# Mutations in an antibody Fv modelled against a resolvase HTH domain-containing protein

The target was a resolvase HTH domain-containing protein from Alphaproteobacteria.

Target sequence: MTQYDPAPAIALIASIQTQLDRLKALVQTSQATPDPKDARNKLPDGKLTPRGVEVCYRLFDAGKTRYAVSEAMGISYGAATYRYGAWEKEGGPDREKQPLA

Starting Fv, with VH and VL each numbered sequentially: VH: EVKLQQSGAELVKPGASVKLSCTASGFTITNYQMHWVKQRPGQGLEWIGRIDLKKGDIKYDPKFQGKATITVDMYSNIAYLRLTSLTSEDTAVYYCGRATLLLQLILWGAGTTVTVSS VL: DIELTQSPSSVPVTLGESVSISCRSSTSALVILGKSFLYWFLQRPGQSPQLLIYYASKLYSGVSDRFSGSGSGTDFTLRISRVEAGDFGVYYCLQDSDTTVTFGSGTKLEIK

Co-folded model of the target and the binder:
């Protein structure tokens, strides 16, 4: 007379998935801060490489101000401001993070 | 500037429906979680639900199942809350908010007042 | 499912005093890597709520260190030292579970 109700199992699956996503996010934010002065972060003309853009975003993830990022990475405050806007638009700390290779 | 702008006050009759809007500036709402919160006059905060378009899911507090519907217009960058079969119990201020997986509700709208009057 | 009961529901406080606000949950707060997903908010009169404390004890950026949070499991405390005029309003705890979000019943801090 009783039918299997999948709703509790589906809810459990969603709960596990959320916990995994949060664990992944916490692990990623616990990694050592990348070196903002690494030569691979900028092209010879001073423009940020894709690696440099991700380093910049990880500094924002850690709560650094645009001014602190501009000083740490040796980019203008305007460039840091542009990067901050892009970081926010892409999901901030929830964005899909790029590997540092 | 990162902000949430909510639609203006609503005066509605019992039994009607209303659709509230929350417009995001300075970020793309499909990259975050968007939450809705109810506060009746002189009362506490009640979580209604949230939408996470990255994961493709919507969650509601059981109290609001069937009462509230959360949707998003990705082109306009607007989150919506639709309330149906309105009663005096639905008279409240409705807030939208932005959250991430690790930090809840750091950004709030100013709220929209809904008054249900016979 | 989850109920967050705050006590006291209201507390009159003189400027410069310290006060503690309790939040008790029917279900243990979610913990991942030692971080309890419990938050504290202040709603000043006529304003939207603002975040004060996350992960039970961490101050949000720009929040005065006169605020401190503690606790684990089902019992959490917000302490406000040297209460100032801007501290009056309603304090809410929030539990962020893996499926739902729940606000506490609220504690009103008012001038004595």

All structures and binding effects were predicted rather than measured, and may be mistaken.

## VH K54Y + L102I

Computed against the starting design, VH K54Y + L102I was negative for binding. In CDR-H2, K54 had hydrogen-bonded to the backbone of target D94, whereas tyrosine found no stable partner. In CDR-H3, I102 kept the leucine's contacts with target R22, A25 and L26 and also reached T29. The binder shifted on the target. The lost hydrogen bond may have outweighed the added packing, but the mutations were not separated. The starting design remained the current lead.

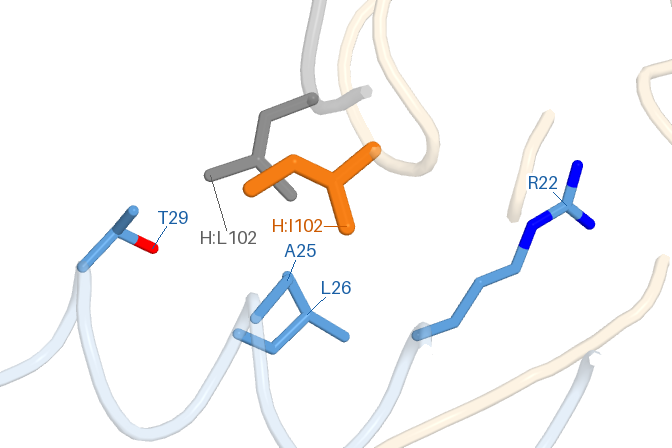
VH L102I beside target R22, A25, L26 and T29, with the old side chain gray, the new one orange and target residues blue. The close-ups each come from a single predicted structure, whose polar contacts are dashed; the text counts only contacts that most of the models share.

## VH D52Y

With VH D52Y, predicted affinity for the target improved greatly. The CDR-H2 aspartate had made no lasting contact, while tyrosine lay against target D94 and hydrogen-bonded to it. The binder repositioned, forming hydrogen bonds from VH G26 to target Y84 and from VH T28 to target E88, although VL L30 loosened from target Q19. A longer, neutral hydrogen-bond donor probably suited this acidic surface better than a short carboxylate. This variant became the current lead.

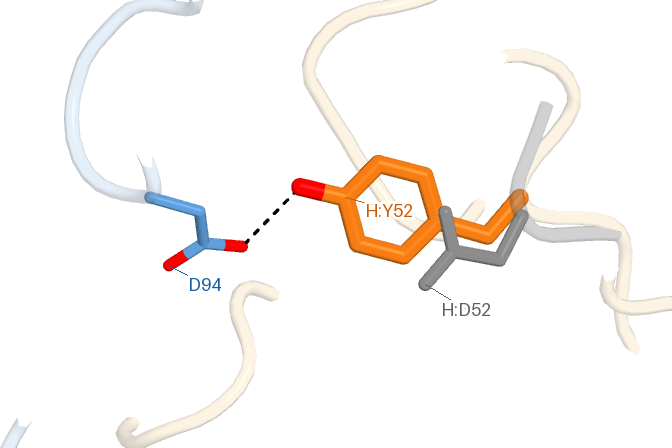
VH D52Y beside target D94, with the old binder overlaid on the new pose.

## VH N31D

VH N31D appeared highly detrimental to predicted binding. In CDR-H1, asparagine had hydrogen-bonded to the backbone of target E88 and rested against G91. Aspartate lay against target E90 and G91 without that bond, and the hydrogen bonds from VH G26 and T28 also disappeared. The mutation exchanged a donor amide for a negative charge near the target's glutamates, so repulsion was a plausible cause. It was not kept.

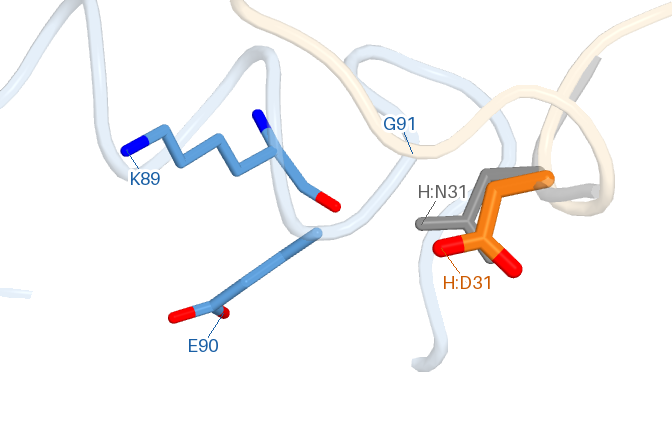
VH N31D beside target K89, E90 and G91, with the old binder overlaid on the new pose.

## VH T100S

In the case of VH T100S, modelled binding suffered. The CDR-H3 threonine had been seated against target P93, but serine only grazed P93 and D94. The binder moved, losing the VH G26 and T28 hydrogen bonds while VH N31 gained one to the backbone of target K89. Serine lacks only threonine's methyl group, which suggested that this small nonpolar surface helped position the loop. T100 was retained.

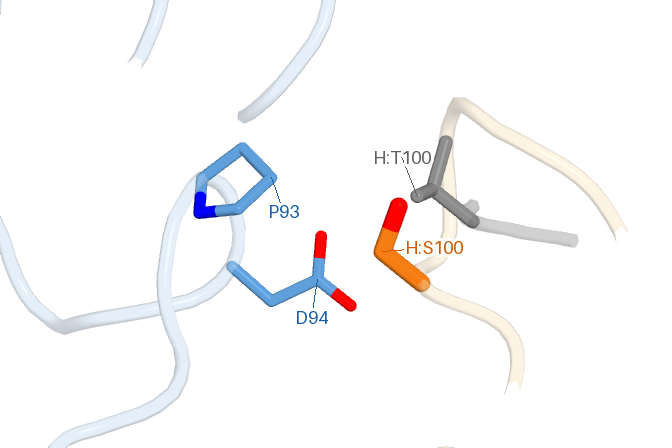
VH T100S beside target P93 and D94.

## VH F27Y + Y32R

Against the target, VH F27Y + Y32R was predicted to be strongly unfavorable. CDR-H1 position 27 stayed marginal, with phenylalanine skimming target Y84 and E88 and tyrosine only E88. At position 32, an aromatic contact with target P93 gave way to a salt bridge with E88, and VH T28 stopped hydrogen-bonding to that glutamate. The new charge pair evidently did not offset the costs, which could have come from either mutation. Both were discarded.

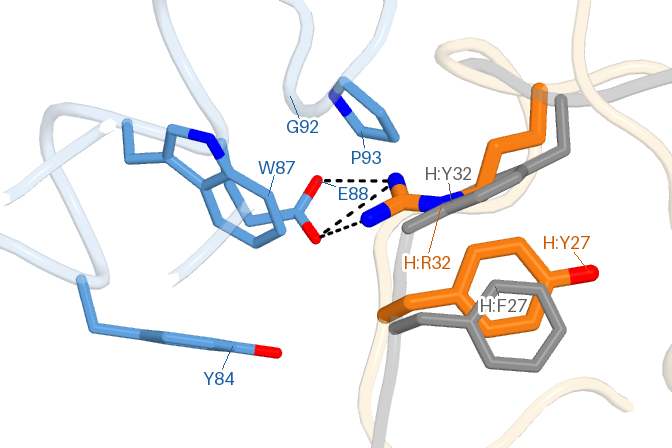
VH F27Y + Y32R beside target Y84, W87, E88, G92 and P93.

## VH F27K + VL D96L

The verdict on VH F27K + VL D96L was likely much worse binding. The variant could not be placed reliably on the target, so its contacts were unknown. VL D96, in CDR-L3, had formed a salt bridge with target R22 that leucine cannot make. VH F27 had had little target contact, but an aromatic residue here commonly supports CDR-H1. Either loss could have been responsible, and the current lead stood.

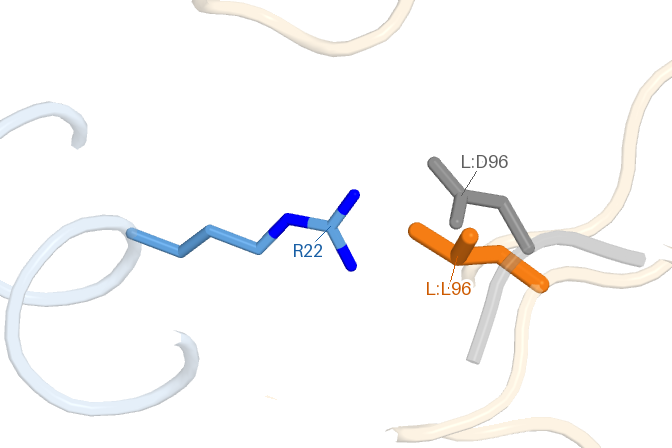
VL D96L beside target R22, with the variant overlaid on the earlier design's pose.

## VH T28H + K55Y

Relative to the current lead, VH T28H + K55Y was computed to be negative for binding. T28 had hydrogen-bonded to target E88 through both backbone and side chain, whereas histidine simply leaned on K89. In CDR-H2, K55 had only brushed target D21, while tyrosine covered A14, Q17, T18 and D21 and hydrogen-bonded to D21. The binder shifted, and VH Y32 left target P93 for E88 and G91. The broader CDR-H2 contact may have come at the expense of the CDR-H1 fit. Neither mutation was kept.

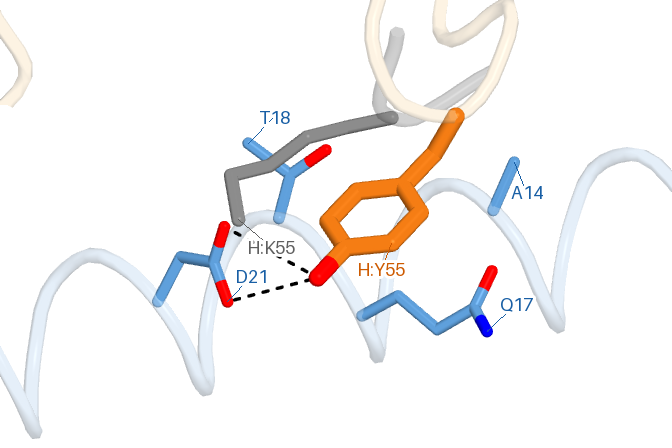
VH K55Y beside target A14, Q17, T18 and D21, with the old binder overlaid on the new pose.

## VL I32L

With VL I32L, predicted affinity was essentially maintained. In CDR-L1, isoleucine had contacted target R22, L23 and L26, and leucine kept R22 and L26. VL D98 also lost its packing against target T18. The similar size and hydrophobicity of the isomers probably preserved what mattered on this helix face. I32 stayed in the current lead.

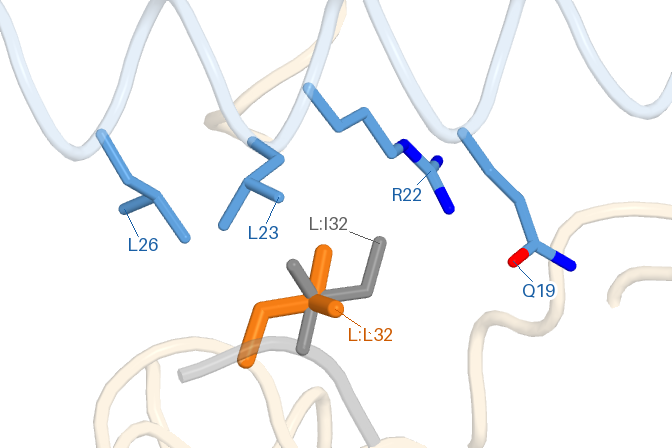
VL I32L beside target Q19, R22, L23 and L26.

## VL K35F

VL K35F appeared inconsequential for modelled binding. Lysine and phenylalanine both rested on target L26 from CDR-L1, and the backbone of VL S97 gained a hydrogen bond to target R22. The lysine's aliphatic stem may already have supplied the nonpolar contact that a ring could offer. The mutation was not adopted.

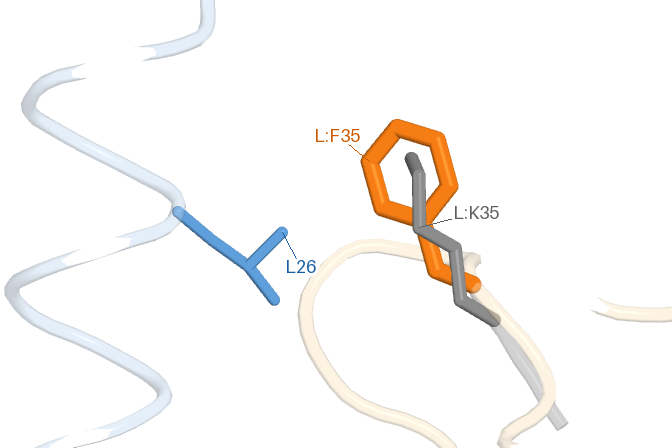
VL K35F beside target L26.

## VH L102F + VL L30I

As for VH L102F + VL L30I, predicted binding suffered severely. No dependable binding mode emerged. VH L102 had fitted against target R22, A25 and L26, while VL L30 in CDR-L1 had been at the fringe of Q19 and R22. A bulky ring could have crowded the helix, though the branched isoleucine could also have disturbed CDR-L1. Both leucines were retained.

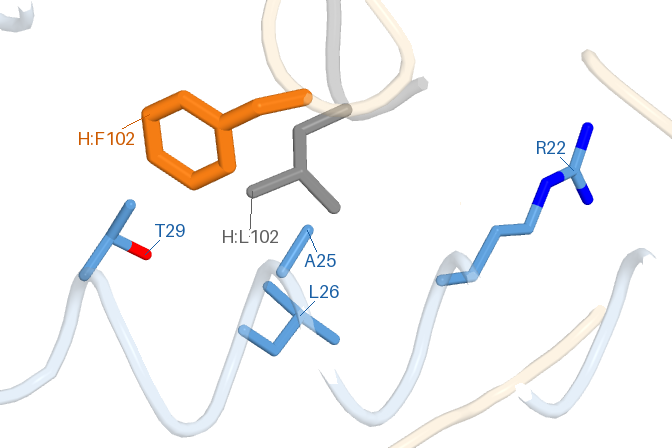
VH L102F beside target R22, A25, L26 and T29.

## VL F37Y

VL F37Y was modelled as unfavorable for binding the target. The CDR-L1 phenylalanine had spanned target R22 and L26, but tyrosine contacted only R22. VH L101 lost its backbone hydrogen bond to R22, VH L102 traded R22 for T29, and the like-charged VH R50 came close to R22. The added hydroxyl seemed to disturb the arrangement around this arginine, despite a new bond to it from VL S97. F37 was kept.

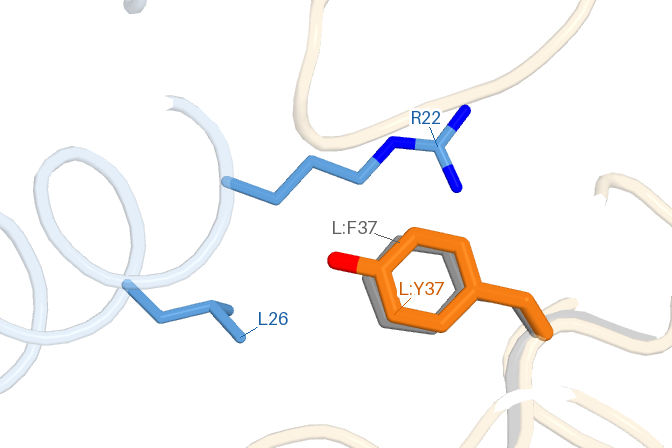
VL F37Y beside target R22 and L26, with the old binder overlaid on the new pose.

## VH N31W

In short, VH N31W likely made binding much worse. Tryptophan preserved the hydrogen bond to the backbone of target E88 and extended the packing from G91 to E88 and K89. VH K54 bonded to the backbone of target D94, while VH Y52 lost its packing against that residue. These contacts did not account for so large a decline, although the indole may have been too bulky for the site. The current lead was unchanged.

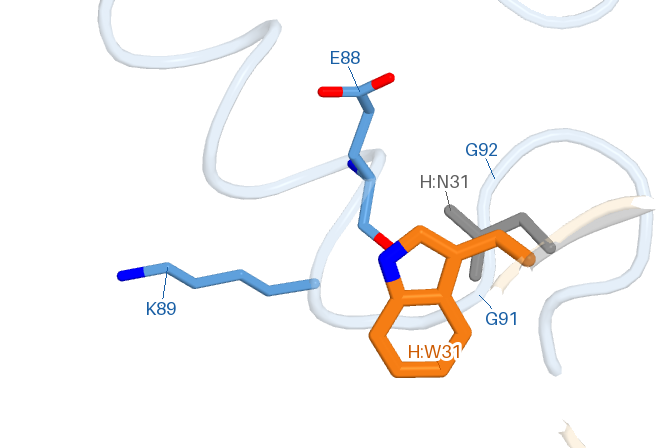
VH N31W beside target E88, K89, G91 and G92.

## VH N31Q + L105I

Compared with the current lead, VH N31Q + L105I was computed to be positive for binding. Glutamine gave up the hydrogen bond to target E88 and lay against E90 and G91, as aspartate had, but without a charge. CDR-H3 position 105 had no persistent target contact with either residue.

The binder settled differently. VH T28 switched from target E88 to the backbone of K89, VH Y32 bonded to the backbone of E88, and VH G26 released Y84. In this arrangement, VH Y52 and K55 both engaged target D21. A longer neutral amide may have suited the acidic site, but an indirect effect of L105I could not be excluded. Both mutations entered the current lead.

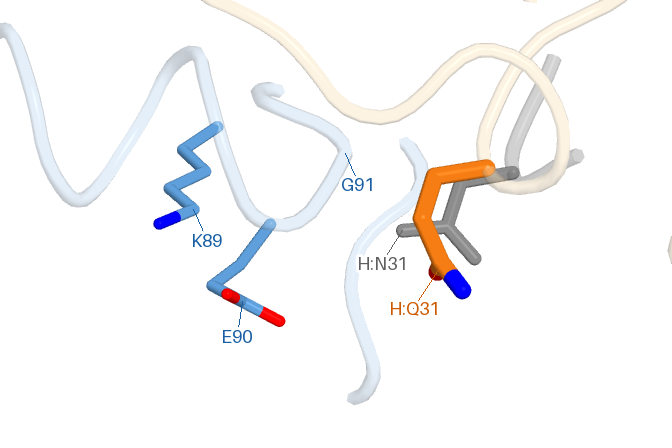
VH N31Q beside target K89, E90 and G91, with the old binder overlaid on the new pose.

## VH F27W + VL T99P

With VH F27W + VL T99P, predicted affinity worsened. Tryptophan, like phenylalanine, only skirted target E88 and K89. In CDR-L3, proline lost the threonine's faint contact with target S15 and Q19. The clearer loss was indirect, as VH Y52 disengaged from target T18 and D21, even though VH Y32 gained a hydrogen bond to target E88. Either the larger ring or the constrained proline backbone could have altered the fit. Neither was carried forward.

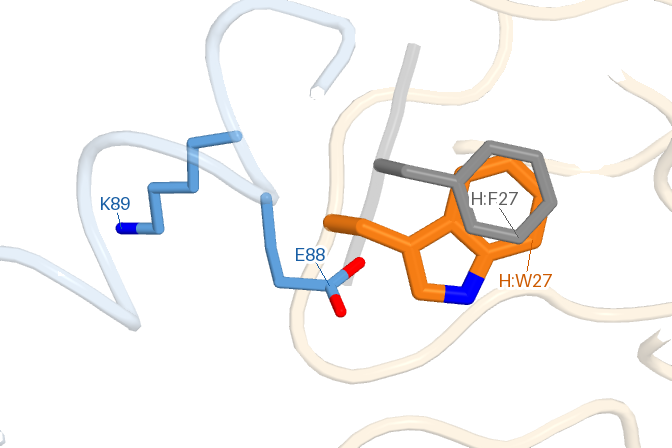
VH F27W beside target E88 and K89.

## VH F27D + K55Y

VH F27D + K55Y appeared very damaging to predicted binding. Aspartate lost the phenylalanine's slight contact with target E88 and K89. K55 had lain along target Q17 and D21 and formed a salt bridge with D21. Tyrosine again spread across A14, Q17, T18 and D21 with a hydrogen bond, and VH K54 took over the salt bridge. Meanwhile, VH T28, Q31 and Y32 all lost interactions with the target's E88–E90 segment. This suggested a disrupted CDR-H1, although neither mutation was tested alone. Both were dropped.

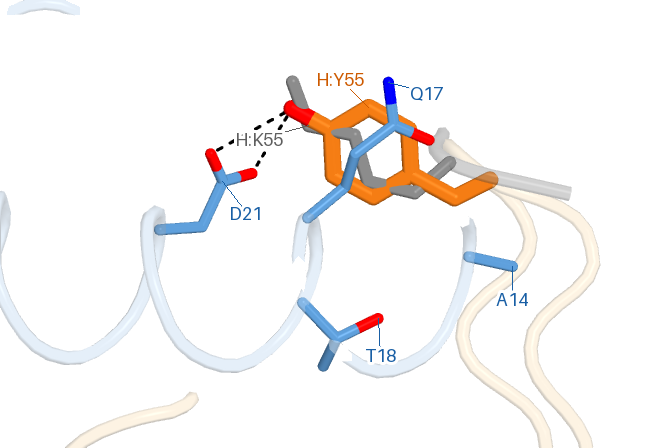
VH K55Y beside target A14, Q17, T18 and D21.

## VH Y52D

For the reversion VH Y52D, modelled binding suffered greatly. Tyrosine had lain against target T18 and D21 and hydrogen-bonded to D21, whereas aspartate held no consistent contact. The binder moved, and VH V2, T28 and Q31 lost interactions with target E88, K89 and E90. New salt bridges from VH K54 to target E96 and from VH R98 to target E90 did not compensate. The advantage of tyrosine over aspartate thus held in a second background, and Y52 stayed.

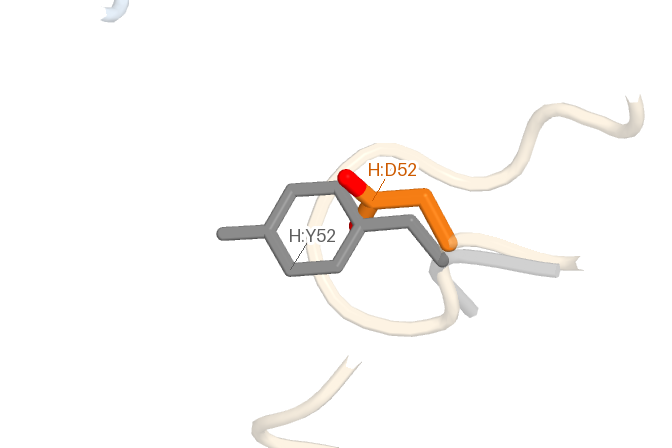
VH Y52D, with the old binder overlaid on the new pose and no target residue near enough to be drawn.

## VH Y52F + VL K35R

Toward the target, VH Y52F + VL K35R was predicted to be unfavorable. Phenylalanine kept neither the tyrosine's hydrogen bond to target D21 nor its packing against T18 and D21. Nearby, VH K55 and D57 also lost packing against that helix. VL R35 rested on target L26 just as lysine had. The missing hydroxyl was therefore the likelier cause, though it was not isolated. The current lead was retained.

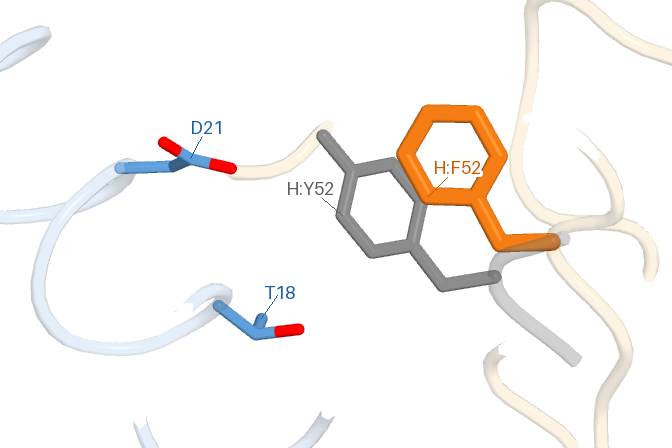
VH Y52F beside target T18 and D21.

## VH A99S

For VH A99S, the upshot was likely no change in binding. The CDR-H3 alanine had only just reached target D94, and serine made no sustained contact. VH Y32 gained a hydrogen bond to target E88 and VL D98 a salt bridge to target R22, with no evident benefit. This peripheral position seemed to tolerate either small residue, and A99 was kept.

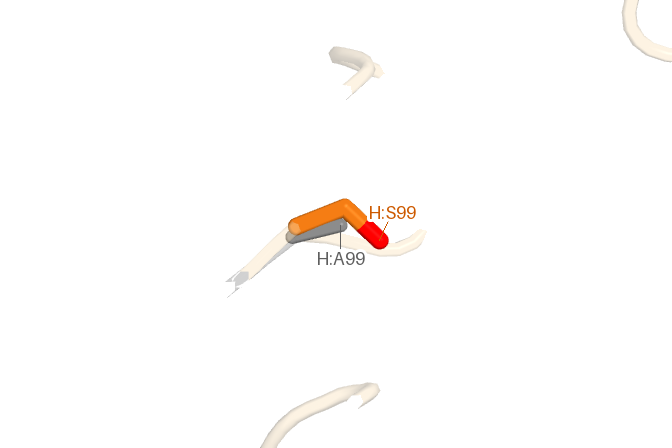
VH A99S, with no target residue near enough to be drawn.

## Final design and target preferences

The best design carried VH N31Q + D52Y + L105I. It was predicted to bind far better than the starting Fv, with moderate confidence in the modelled interface.

Final sequence: VH: EVKLQQSGAELVKPGASVKLSCTASGFTITQYQMHWVKQRPGQGLEWIGRIYLKKGDIKYDPKFQGKATITVDMYSNIAYLRLTSLTSEDTAVYYCGRATLLLQIILWGAGTTVTVSS VL: DIELTQSPSSVPVTLGESVSISCRSSTSALVILGKSFLYWFLQRPGQSPQLLIYYASKLYSGVSDRFSGSGSGTDFTLRISRVEAGDFGVYYCLQDSDTTVTFGSGTKLEIK

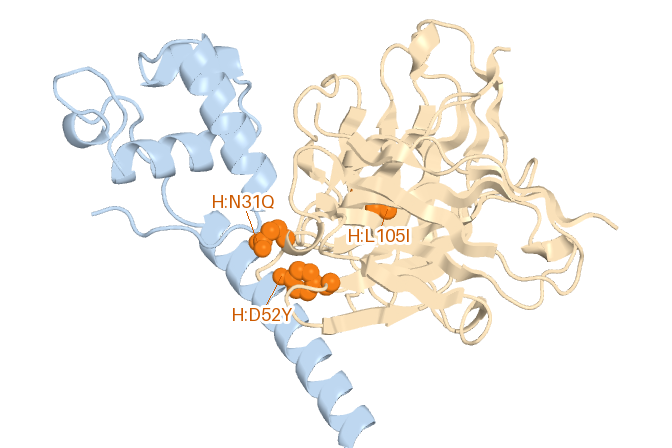
The final complex, with the target pale blue, the binder pale orange and side chains that differ from the start as orange spheres.

Along the target's A14–V27 helix, the predictions favored tyrosine at VH 52, offering both a ring and a hydroxyl to target T18 and D21, with VH K55 pairing with D21. Target R22 was held by a salt bridge from VL D96 and by the backbone of VH L101. The patch around target L26 was met by the nonpolar VH L102 and VL I32, L33 and F37. Leucine served equally at VL 32, as did phenylalanine at VL 35.

At the target's acidic E88–D94 segment, the predictions favored a neutral amide at VH 31 and threonine at VH 100 against target P93. VH T28, Y32 and K54 supplied hydrogen bonds to the target backbone, and VH R98 paired with target E88.

The predictions argued against aspartate at VH 31 or 52, tryptophan at VH 31, serine at VH 100 and tyrosine at VL 37. Every variant that replaced VH F27 or L102 also fared worse, although each carried a second mutation. Overall, they favored neutral hydrogen-bonding side chains near the target's carboxylates and an undisturbed fit around target R22 and L26, rather than added contact for its own sake.